Nanobody edits against a Flavobacteriaceae sorting domain protein

A leucine on a loop, next to an isoleucine and a glycine, marked the binding site. Beside it, strands carried a hydrophobic patch bordered by lysine and arginine. The target was a secretion system C-terminal sorting domain-containing protein from unclassified Flavobacteriaceae, and the binder was a 123-residue nanobody (VHH).

Target sequence: MSCLGLAAQQEAVESFNKNSEEKLAFQLYPNPMTGNTLNIVSDHTGLMSVLVVNILGEVVYETTTYEHFITPNNLKAGIYIVKIMRGGRQGLGRLVVP

Starting design: EVQLLESGGGEVQPGGSLRLSCAASGFTISSVLMSWYRQAPGKQREWVSIIFLLGLTLYAESVKGRFTISRDNAKNTLYLQMSSLRAEDTAVYYCARLRSLLTDDFDNNADYWGQGTLVTVKP

Predicted starting complex, target first:
Amino acid sequence: MSCLGLAAQQEAVESFNKNSEEKLAFQLYPNPMTGNTLNIVSDHTGLMSVLVVNILGEVVYETTTYEHFITPNNLKAGIYIVKIMRGGRQGLGRLVVP
Amino acid sequence: EVQLLESGGGEVQPGGSLRLSCAASGFTISSVLMSWYRQAPGKQREWVSIIFLLGLTLYAESVKGRFTISRDNAKNTLYLQMSSLRAEDTAVYYCARLRSLLTDDFDNNADYWGQGTLVTVKP
């Protein structure tokens, strides 16, 4: 369930939780990740920092980019946690690699 | 039966320190992803920190450098050492065990929660 549609400055921003650390609304696709490119669509733009960690705690990918995607190479099959920073907000999500 | 029992909350002055404990039973804490979450009055519950199976830790940016998650495997206990506390850290803190498959909504990834322990940082 994504929080997409909560625009930052125009309107339609839900009022709850706006006085604390703001969560980045984003989606990862394709998920499961069937190729080499993971798209990251978020409610903010600008420089994005991405960290991909397997469930054991190994960092398998780390990058900073203005793009709306990343190209992690040769991820093994499994479940990963993706931490994203963008626009002063952070998000955590699940990535499945078949 | 899985149980998570938090303790260590209380009132503290700004700049002070507290250590939260979470005694776990019914499973081995080093075999799963464990996390701390918090919920401030009138706000949604938010992720604070996670410890991975091999010991890597990650933190929400608002607490990074001030909070330290750790575990004592012999006592099957998870800890959150909090320092340099601020008024915005006032919240009920929850220990959580995360699902093995996780979900897309990271704030809803726990399959077991403790009852919570209140931390109040006085102005």

Every structure, gain, loss and tie described here was a computational estimate, not a measurement. Numbering ran sequentially along each chain, without an antibody scheme.

At the start, the binder's CDR2 met the target loop, with Phe52 lying against target Val53, Ile55, Leu56, Gly57 and Ile81. In CDR3, Leu101, Leu102 and Phe106 covered target Ile79, Ile81 and Leu92, while Asp104 and Asp107 formed salt bridges. At each step a script edited the working design, meaning the best design so far.

1. Judged against the working design, Leu54 to Met in CDR2 conferred essentially no change in predicted binding. Both residues rested against target Leu56 and made a backbone-to-backbone hydrogen bond with it. That bond needs no particular side chain, and methionine resembles leucine in size and hydrophobicity, which probably explained the tie. Leu54 stayed.

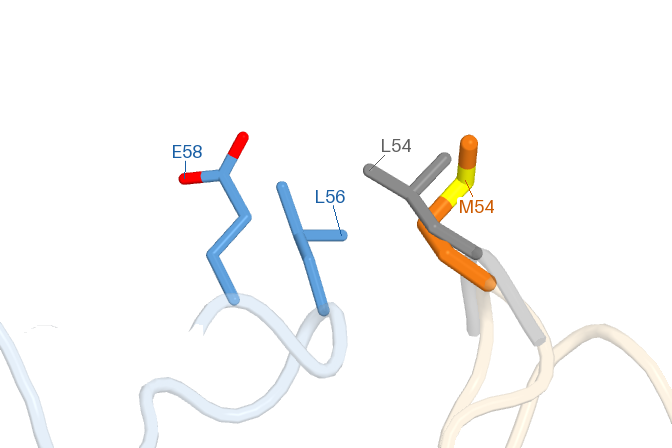
Binder Leu54 to Met beside target Leu56 and Glu58, with the old side chain gray, the new one orange and target residues blue. The close-ups each come from a single predicted structure, whose polar contacts are dashed; only those that persist from model to model count as bonds in the text.

2. With Leu54 to Gly, Leu58 to Phe, Leu98 to Gly and Arg99 to Lys included, the binder was predicted to underperform the working design by a wide margin. Binder Leu54 had touched target Leu56, and binder Leu58 target Leu51, while the CDR3 pair had no steady contact. The variant could not be placed reliably. The glycines may have loosened the loops, but no single edit could be blamed, and none was kept.

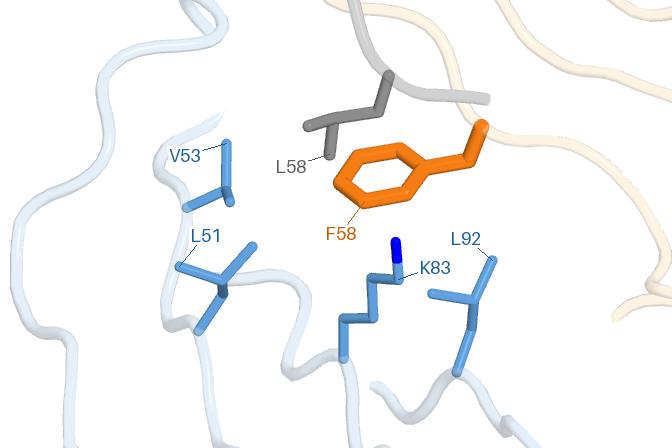
Binder Leu58 to Phe with target Leu51, Val53, Lys83 and Leu92.

3. The effect of binder Leu56 to Trp on predicted binding was a reduction. This CDR2 leucine had sat against target Val53 and Gly57, and with tryptophan the binding mode became uncertain. Packing against glycine brings a side chain close to the backbone, perhaps leaving too little room for an indole ring. The leucine remained.

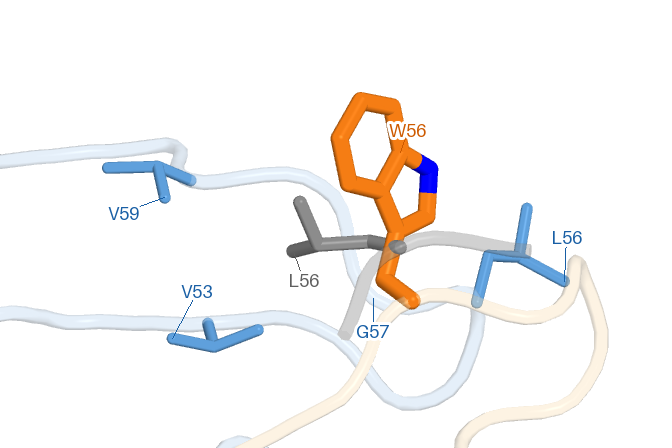
Binder Leu56 to Trp with target Val53, Leu56, Gly57 and Val59.

4. The modelled affinity conferred by Phe52 to Ser trailed far behind that of the working design. The ring had spanned target Val53, Ile81 and the loop from Ile55 to Gly57, and no dependable complex emerged without it. A small polar serine presumably could not cover this largely hydrophobic surface. The edit was dropped.

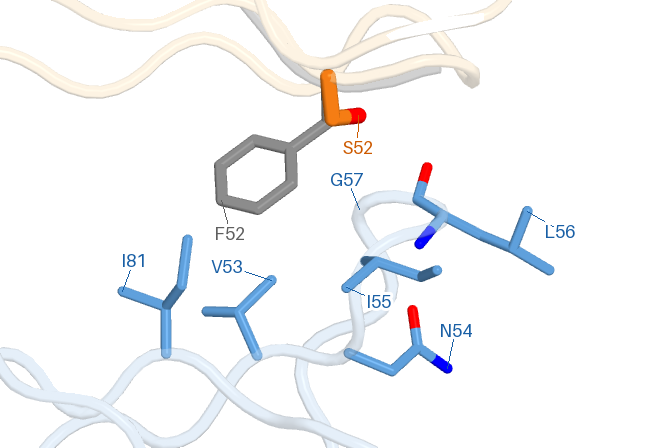
Binder Phe52 to Ser, laid onto the earlier design's pose, with target Val53 through Gly57 and Ile81.

5. Asp104 to Thr: a far worse binder in the prediction. This CDR3 aspartate had formed a salt bridge with target Arg94, and the variant had no convincing placement. Losing the charge may have mattered, though a branched threonine could also have disturbed the loop's shape. Asp104 was retained.

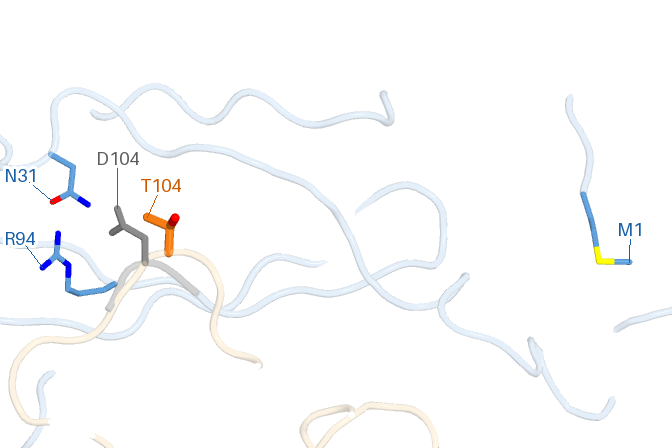
Binder Asp104 to Thr with target Met1, Asn31 and Arg94.

6. Where Ile50 to Thr, Phe52 to Met, Leu54 to Met and Phe106 to Lys were made, computed affinity fell steeply. Binder Ile50 had grazed target Ile81, both phenylalanines had pressed against it, and binder Leu54 had met target Leu56. The new contacts could not be established. Stripping aromatic rings from a hydrophobic patch and adding a charge seemed the likely cost, although individual shares were unknown. The set was discarded.

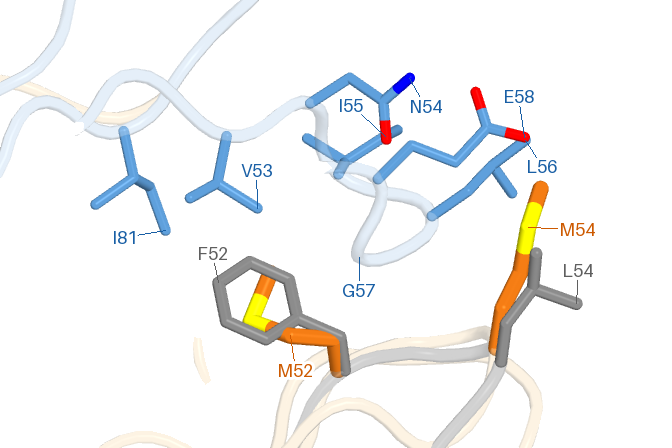
Binder Phe52 to Met and Leu54 to Met, laid onto the earlier design's pose, with target Val53 through Glu58 and Ile81.

7. Judged against the working design, Leu58 to Phe conferred improved predicted binding. The CDR2 leucine had reached only target Leu51, whereas the ring also met target Val53 and Lys83. Binder Leu54 gained contact with target Glu58, and binder Tyr59 a backbone hydrogen bond to target Gln90. The broader coverage apparently outweighed a lost salt bridge between binder Glu61 and target Lys83. Phe58 was carried forward, showing that the group in step 2 had hidden a useful edit.

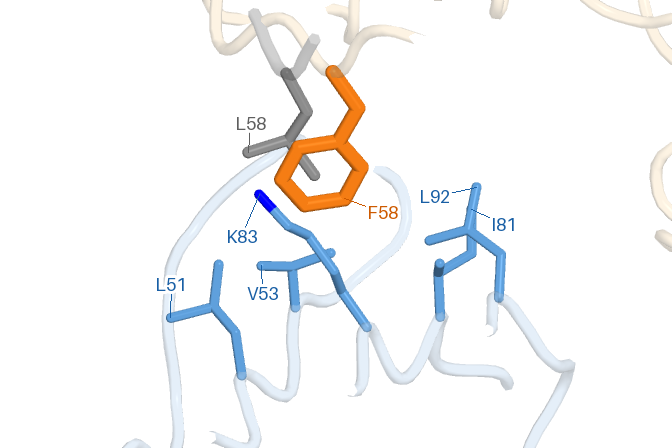
Binder Leu58 to Phe with target Leu51, Val53, Ile81, Lys83 and Leu92.

8. With Thr103 to Ser included, the binder was expected to underperform the working design. Either residue at this CDR3 position only brushed target Arg94, so the contacts did not explain the loss. The edit was set aside.

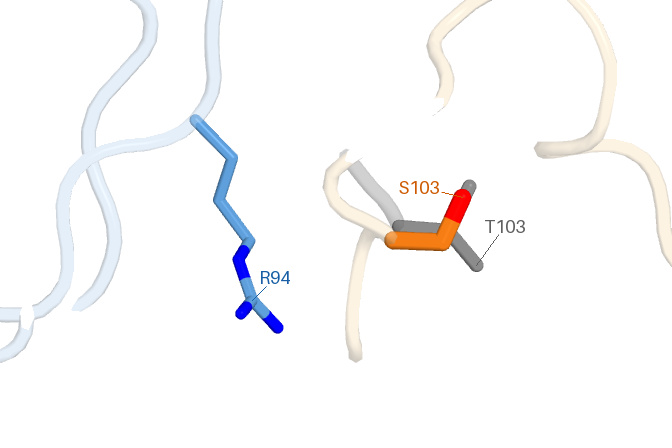
Binder Thr103 to Ser beside target Arg94.

9. The effect of Leu102 to Glu on modelled binding was a large reduction. Leucine had lain against target Ile81 and Arg94, with a backbone hydrogen bond to the arginine. Glutamate hardly reached Arg94 and formed no salt bridge, despite its opposite charge. Binder Phe58 and Leu101 picked up contacts with target Leu92 and Ile81 respectively, but these apparently could not replace the lost packing. Leu102 stayed.

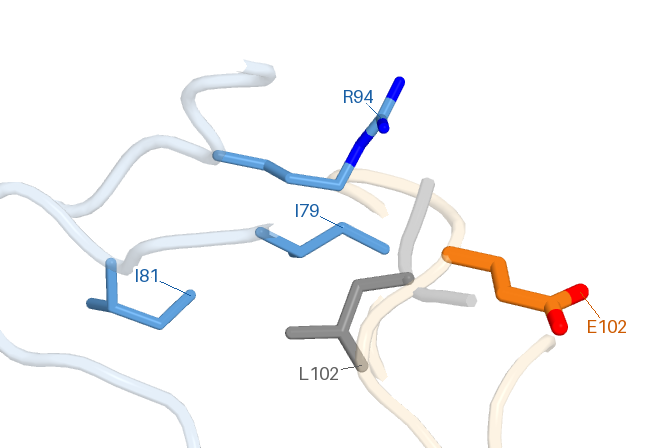
Binder Leu102 to Glu with target Ile79, Ile81 and Arg94.

10. The predicted affinity conferred by Ile50 to Val, Phe52 to Glu, Leu54 to Val and Asp104 to Ala fell far short of the working design's. The old residues had contacted target Ile81, Arg94 and the loop around Leu56, and no trustworthy arrangement replaced those contacts. A carboxylate in place of the Phe52 ring was a plausible cause, but was not isolated. None of the edits was adopted.

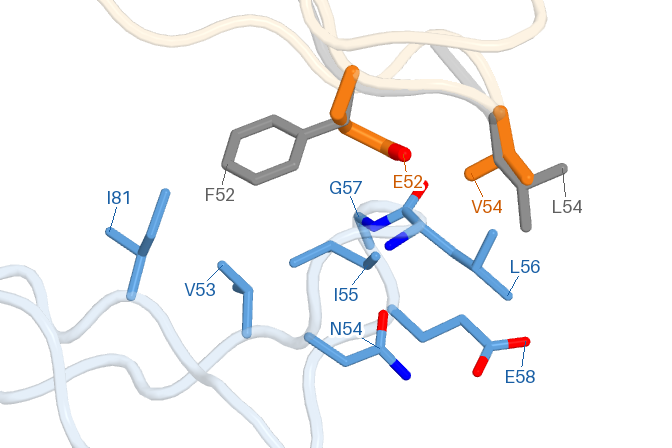
Binder Phe52 to Glu and Leu54 to Val, laid onto the earlier design's pose, with target Val53 through Glu58 and Ile81.

11. Thr103 to Val: a much worse predicted binder. Threonine had only skimmed target Arg94, yet the variant could not be positioned with confidence. Valine keeps threonine's branching and serine its hydroxyl, so the losses with each hinted that both features helped shape CDR3. The contacts themselves offered no explanation, and valine was rejected.

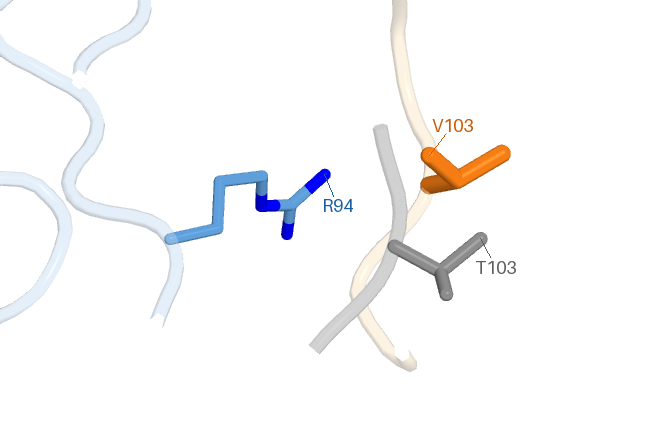
Binder Thr103 to Val, laid onto the earlier design's pose, beside target Arg94.

12. Where Leu53 to Pro was made, the binder's computed affinity climbed. Proline kept leucine's contact with target Leu56, and its restricted backbone may have steadied CDR2. Binder Leu33, Phe58 and Phe106 gained contacts with target Ile55, Leu92 and Gly93 respectively. Binder Glu61 left target Met85, and binder Asp104 lost its salt bridge to target Arg94, suggesting that step 5 had involved more than that bridge. Pro53 joined the working design.

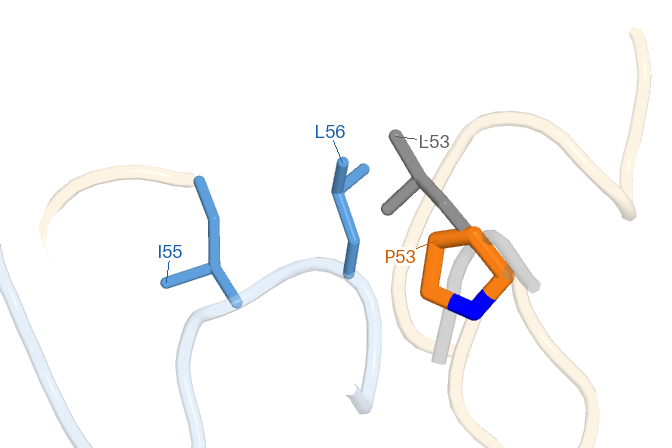
Binder Leu53 to Pro with target Ile55 and Leu56.

13. Judged against the working design, Leu54 to Lys, Thr103 to Ser, Phe106 to Trp and Ala110 to Gly together conferred improved predicted binding. Lys54 kept the backbone bond to target Leu56 and added a salt bridge with target Glu58. Trp106 covered target Ile81 and Leu92 but no longer Gly93, Ser103 grazed target Arg94, and Gly110 made no steady contact. Binder Leu101 gained a backbone hydrogen bond to target Arg94, and binder Leu102 reached target Ile79. The charge pair and larger ring were plausible contributors, though neither was isolated. All four edits were carried forward, including the serine that had been unfavorable alone.

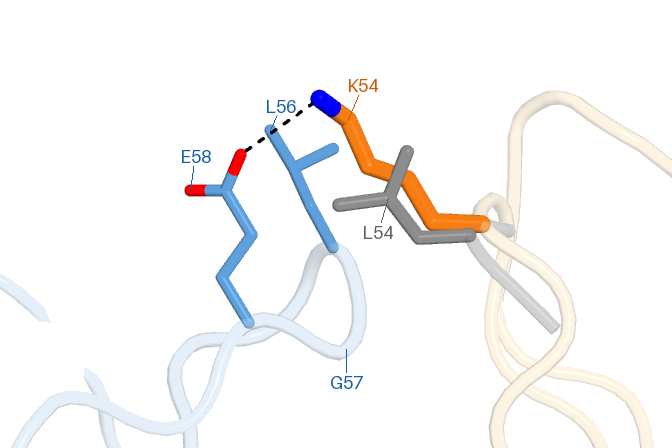
Binder Leu54 to Lys with target Leu56, Gly57 and Glu58.

14. With Trp106 to Ile included, the binder was predicted to underperform the working design. Isoleucine still touched target Leu92 but not Ile81, and binder Leu102 lost target Ile79. Phenylalanine and tryptophan had both bridged Ile81 and Leu92, so an aromatic ring's reach seemed to matter beyond hydrophobicity alone. Trp106 remained.

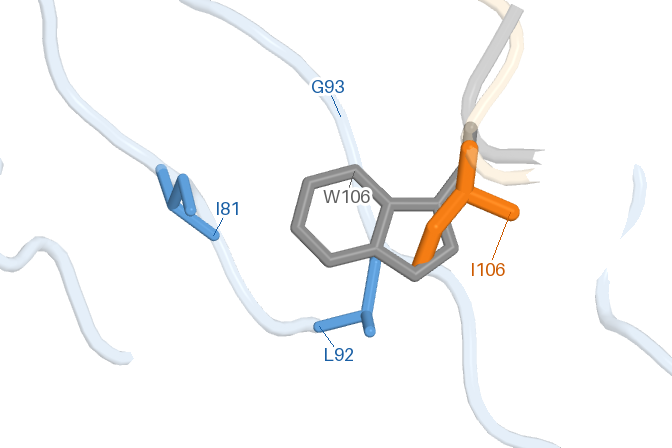
Binder Trp106 to Ile with target Ile81, Leu92 and Gly93.

15. The effect of Phe52 to Ser on predicted binding, judged against the current working design, was a severe reduction. The ring's contacts around the target loop disappeared, and the binder took a different pose in which Ser52 hydrogen-bonded to target Asp43. The gains since step 4 had evidently not made the ring dispensable, and Phe52 stayed.

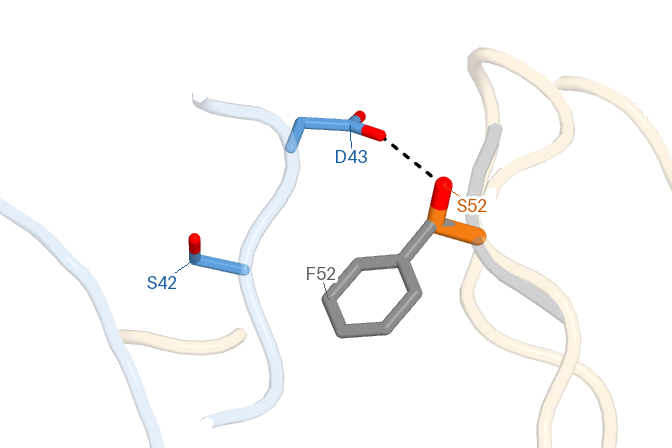
Binder Phe52 to Ser, with the old binder laid onto the new pose, beside target Ser42 and Asp43.

16. The computed affinity conferred by Pro53 to Leu, Lys54 to Gly, Trp106 to Phe and Gly110 to Ala trailed the working design's by a long way. Gly54 kept the backbone bond to target Leu56 but lost the packing there and the salt bridge with target Glu58. Leu53 added a backbone bond to target Ile55, Phe106 still covered target Ile81 and Leu92, and Ala110 had no steady contact. The missing lysine and a more flexible CDR2 may both have contributed. The set was dropped.

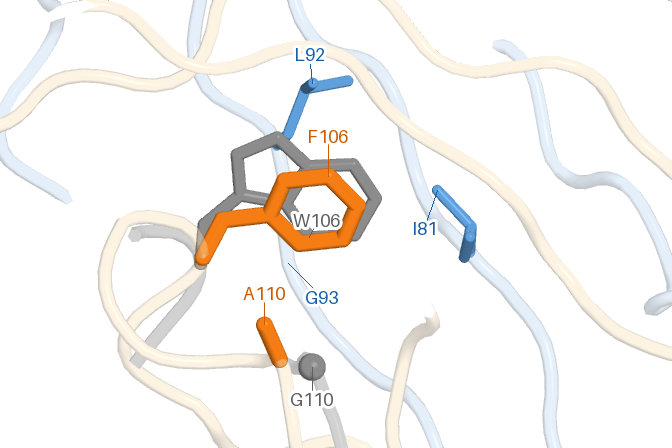
Binder Trp106 to Phe and Gly110 to Ala with target Ile81, Leu92 and Gly93.

17. Phe58 to His: a far worse binder as modelled. Phenylalanine had nestled among target Leu51, Val53, Lys83 and Leu92, while histidine gave no well-defined complex. Its smaller, polar ring probably suited this surface poorly, since even leucine had supported an interface here. Phe58 was kept.

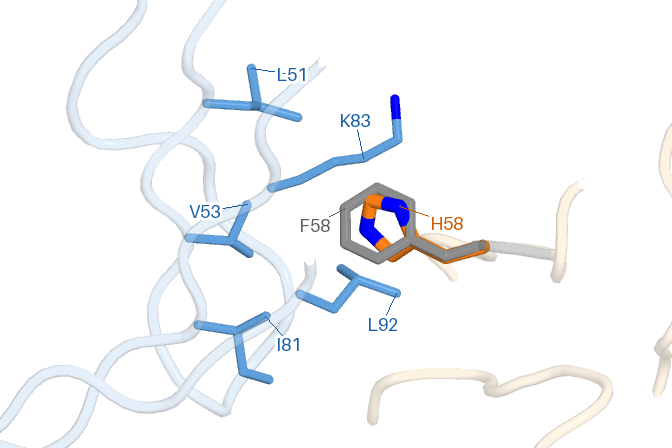
Binder Phe58 to His, laid onto the earlier design's pose, with target Leu51, Val53, Ile81, Lys83 and Leu92.

18. Where Asp107 to Thr was made, predicted affinity dropped sharply. Aspartate had formed a salt bridge with target Lys23, whereas threonine found no lasting partner. Binder Leu33 also lost target Ile55, although binder Phe58 gained target Ile81. The broken charge pair was the simplest explanation, and Asp107 stayed.

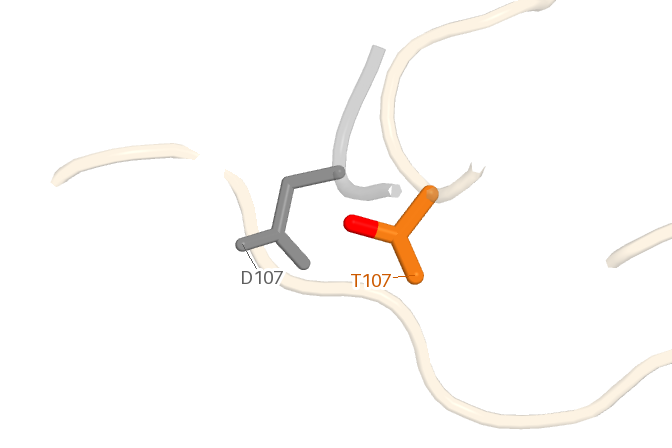
Binder Asp107 to Thr, with the old binder laid onto the new pose.

The best design overall came from step 13 and was predicted to bind far better than the start. It carried Leu53 to Pro, Leu54 to Lys, Leu58 to Phe, Thr103 to Ser, Phe106 to Trp and Ala110 to Gly.

Final design: EVQLLESGGGEVQPGGSLRLSCAASGFTISSVLMSWYRQAPGKQREWVSIIFPKGLTFYAESVKGRFTISRDNAKNTLYLQMSSLRAEDTAVYYCARLRSLLSDDWDNNGDYWGQGTLVTVKP

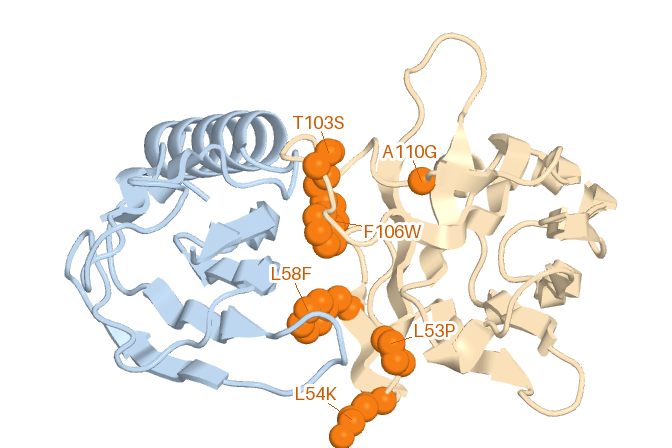
The whole final complex, with the target pale blue, the binder pale orange and side chains that differ from the start as orange spheres.

The predictions favored broad hydrophobic coverage of this target. On the binder, that meant Phe52 against the target's Leu56 loop, Phe58 over target Leu51 and Val53, Leu102 on target Ile79 and Ile81, and an aromatic ring at position 106 across target Ile81 and Leu92. Proline was favored at binder position 53, beside the backbone hydrogen bond from position 54. Around this core, the predictions favored complementary charges: binder Asp107 for target Lys23 and, less certainly because it came in a group, binder Lys54 for target Glu58.

They disfavored small, polar or charged replacements at binder positions 52, 58 and 102, tryptophan at 56, isoleucine at 106 and removal of the charge at 107. Single edits at binder positions 103 and 104 also fared poorly, so even CDR3 residues with little contact in the final complex called for caution.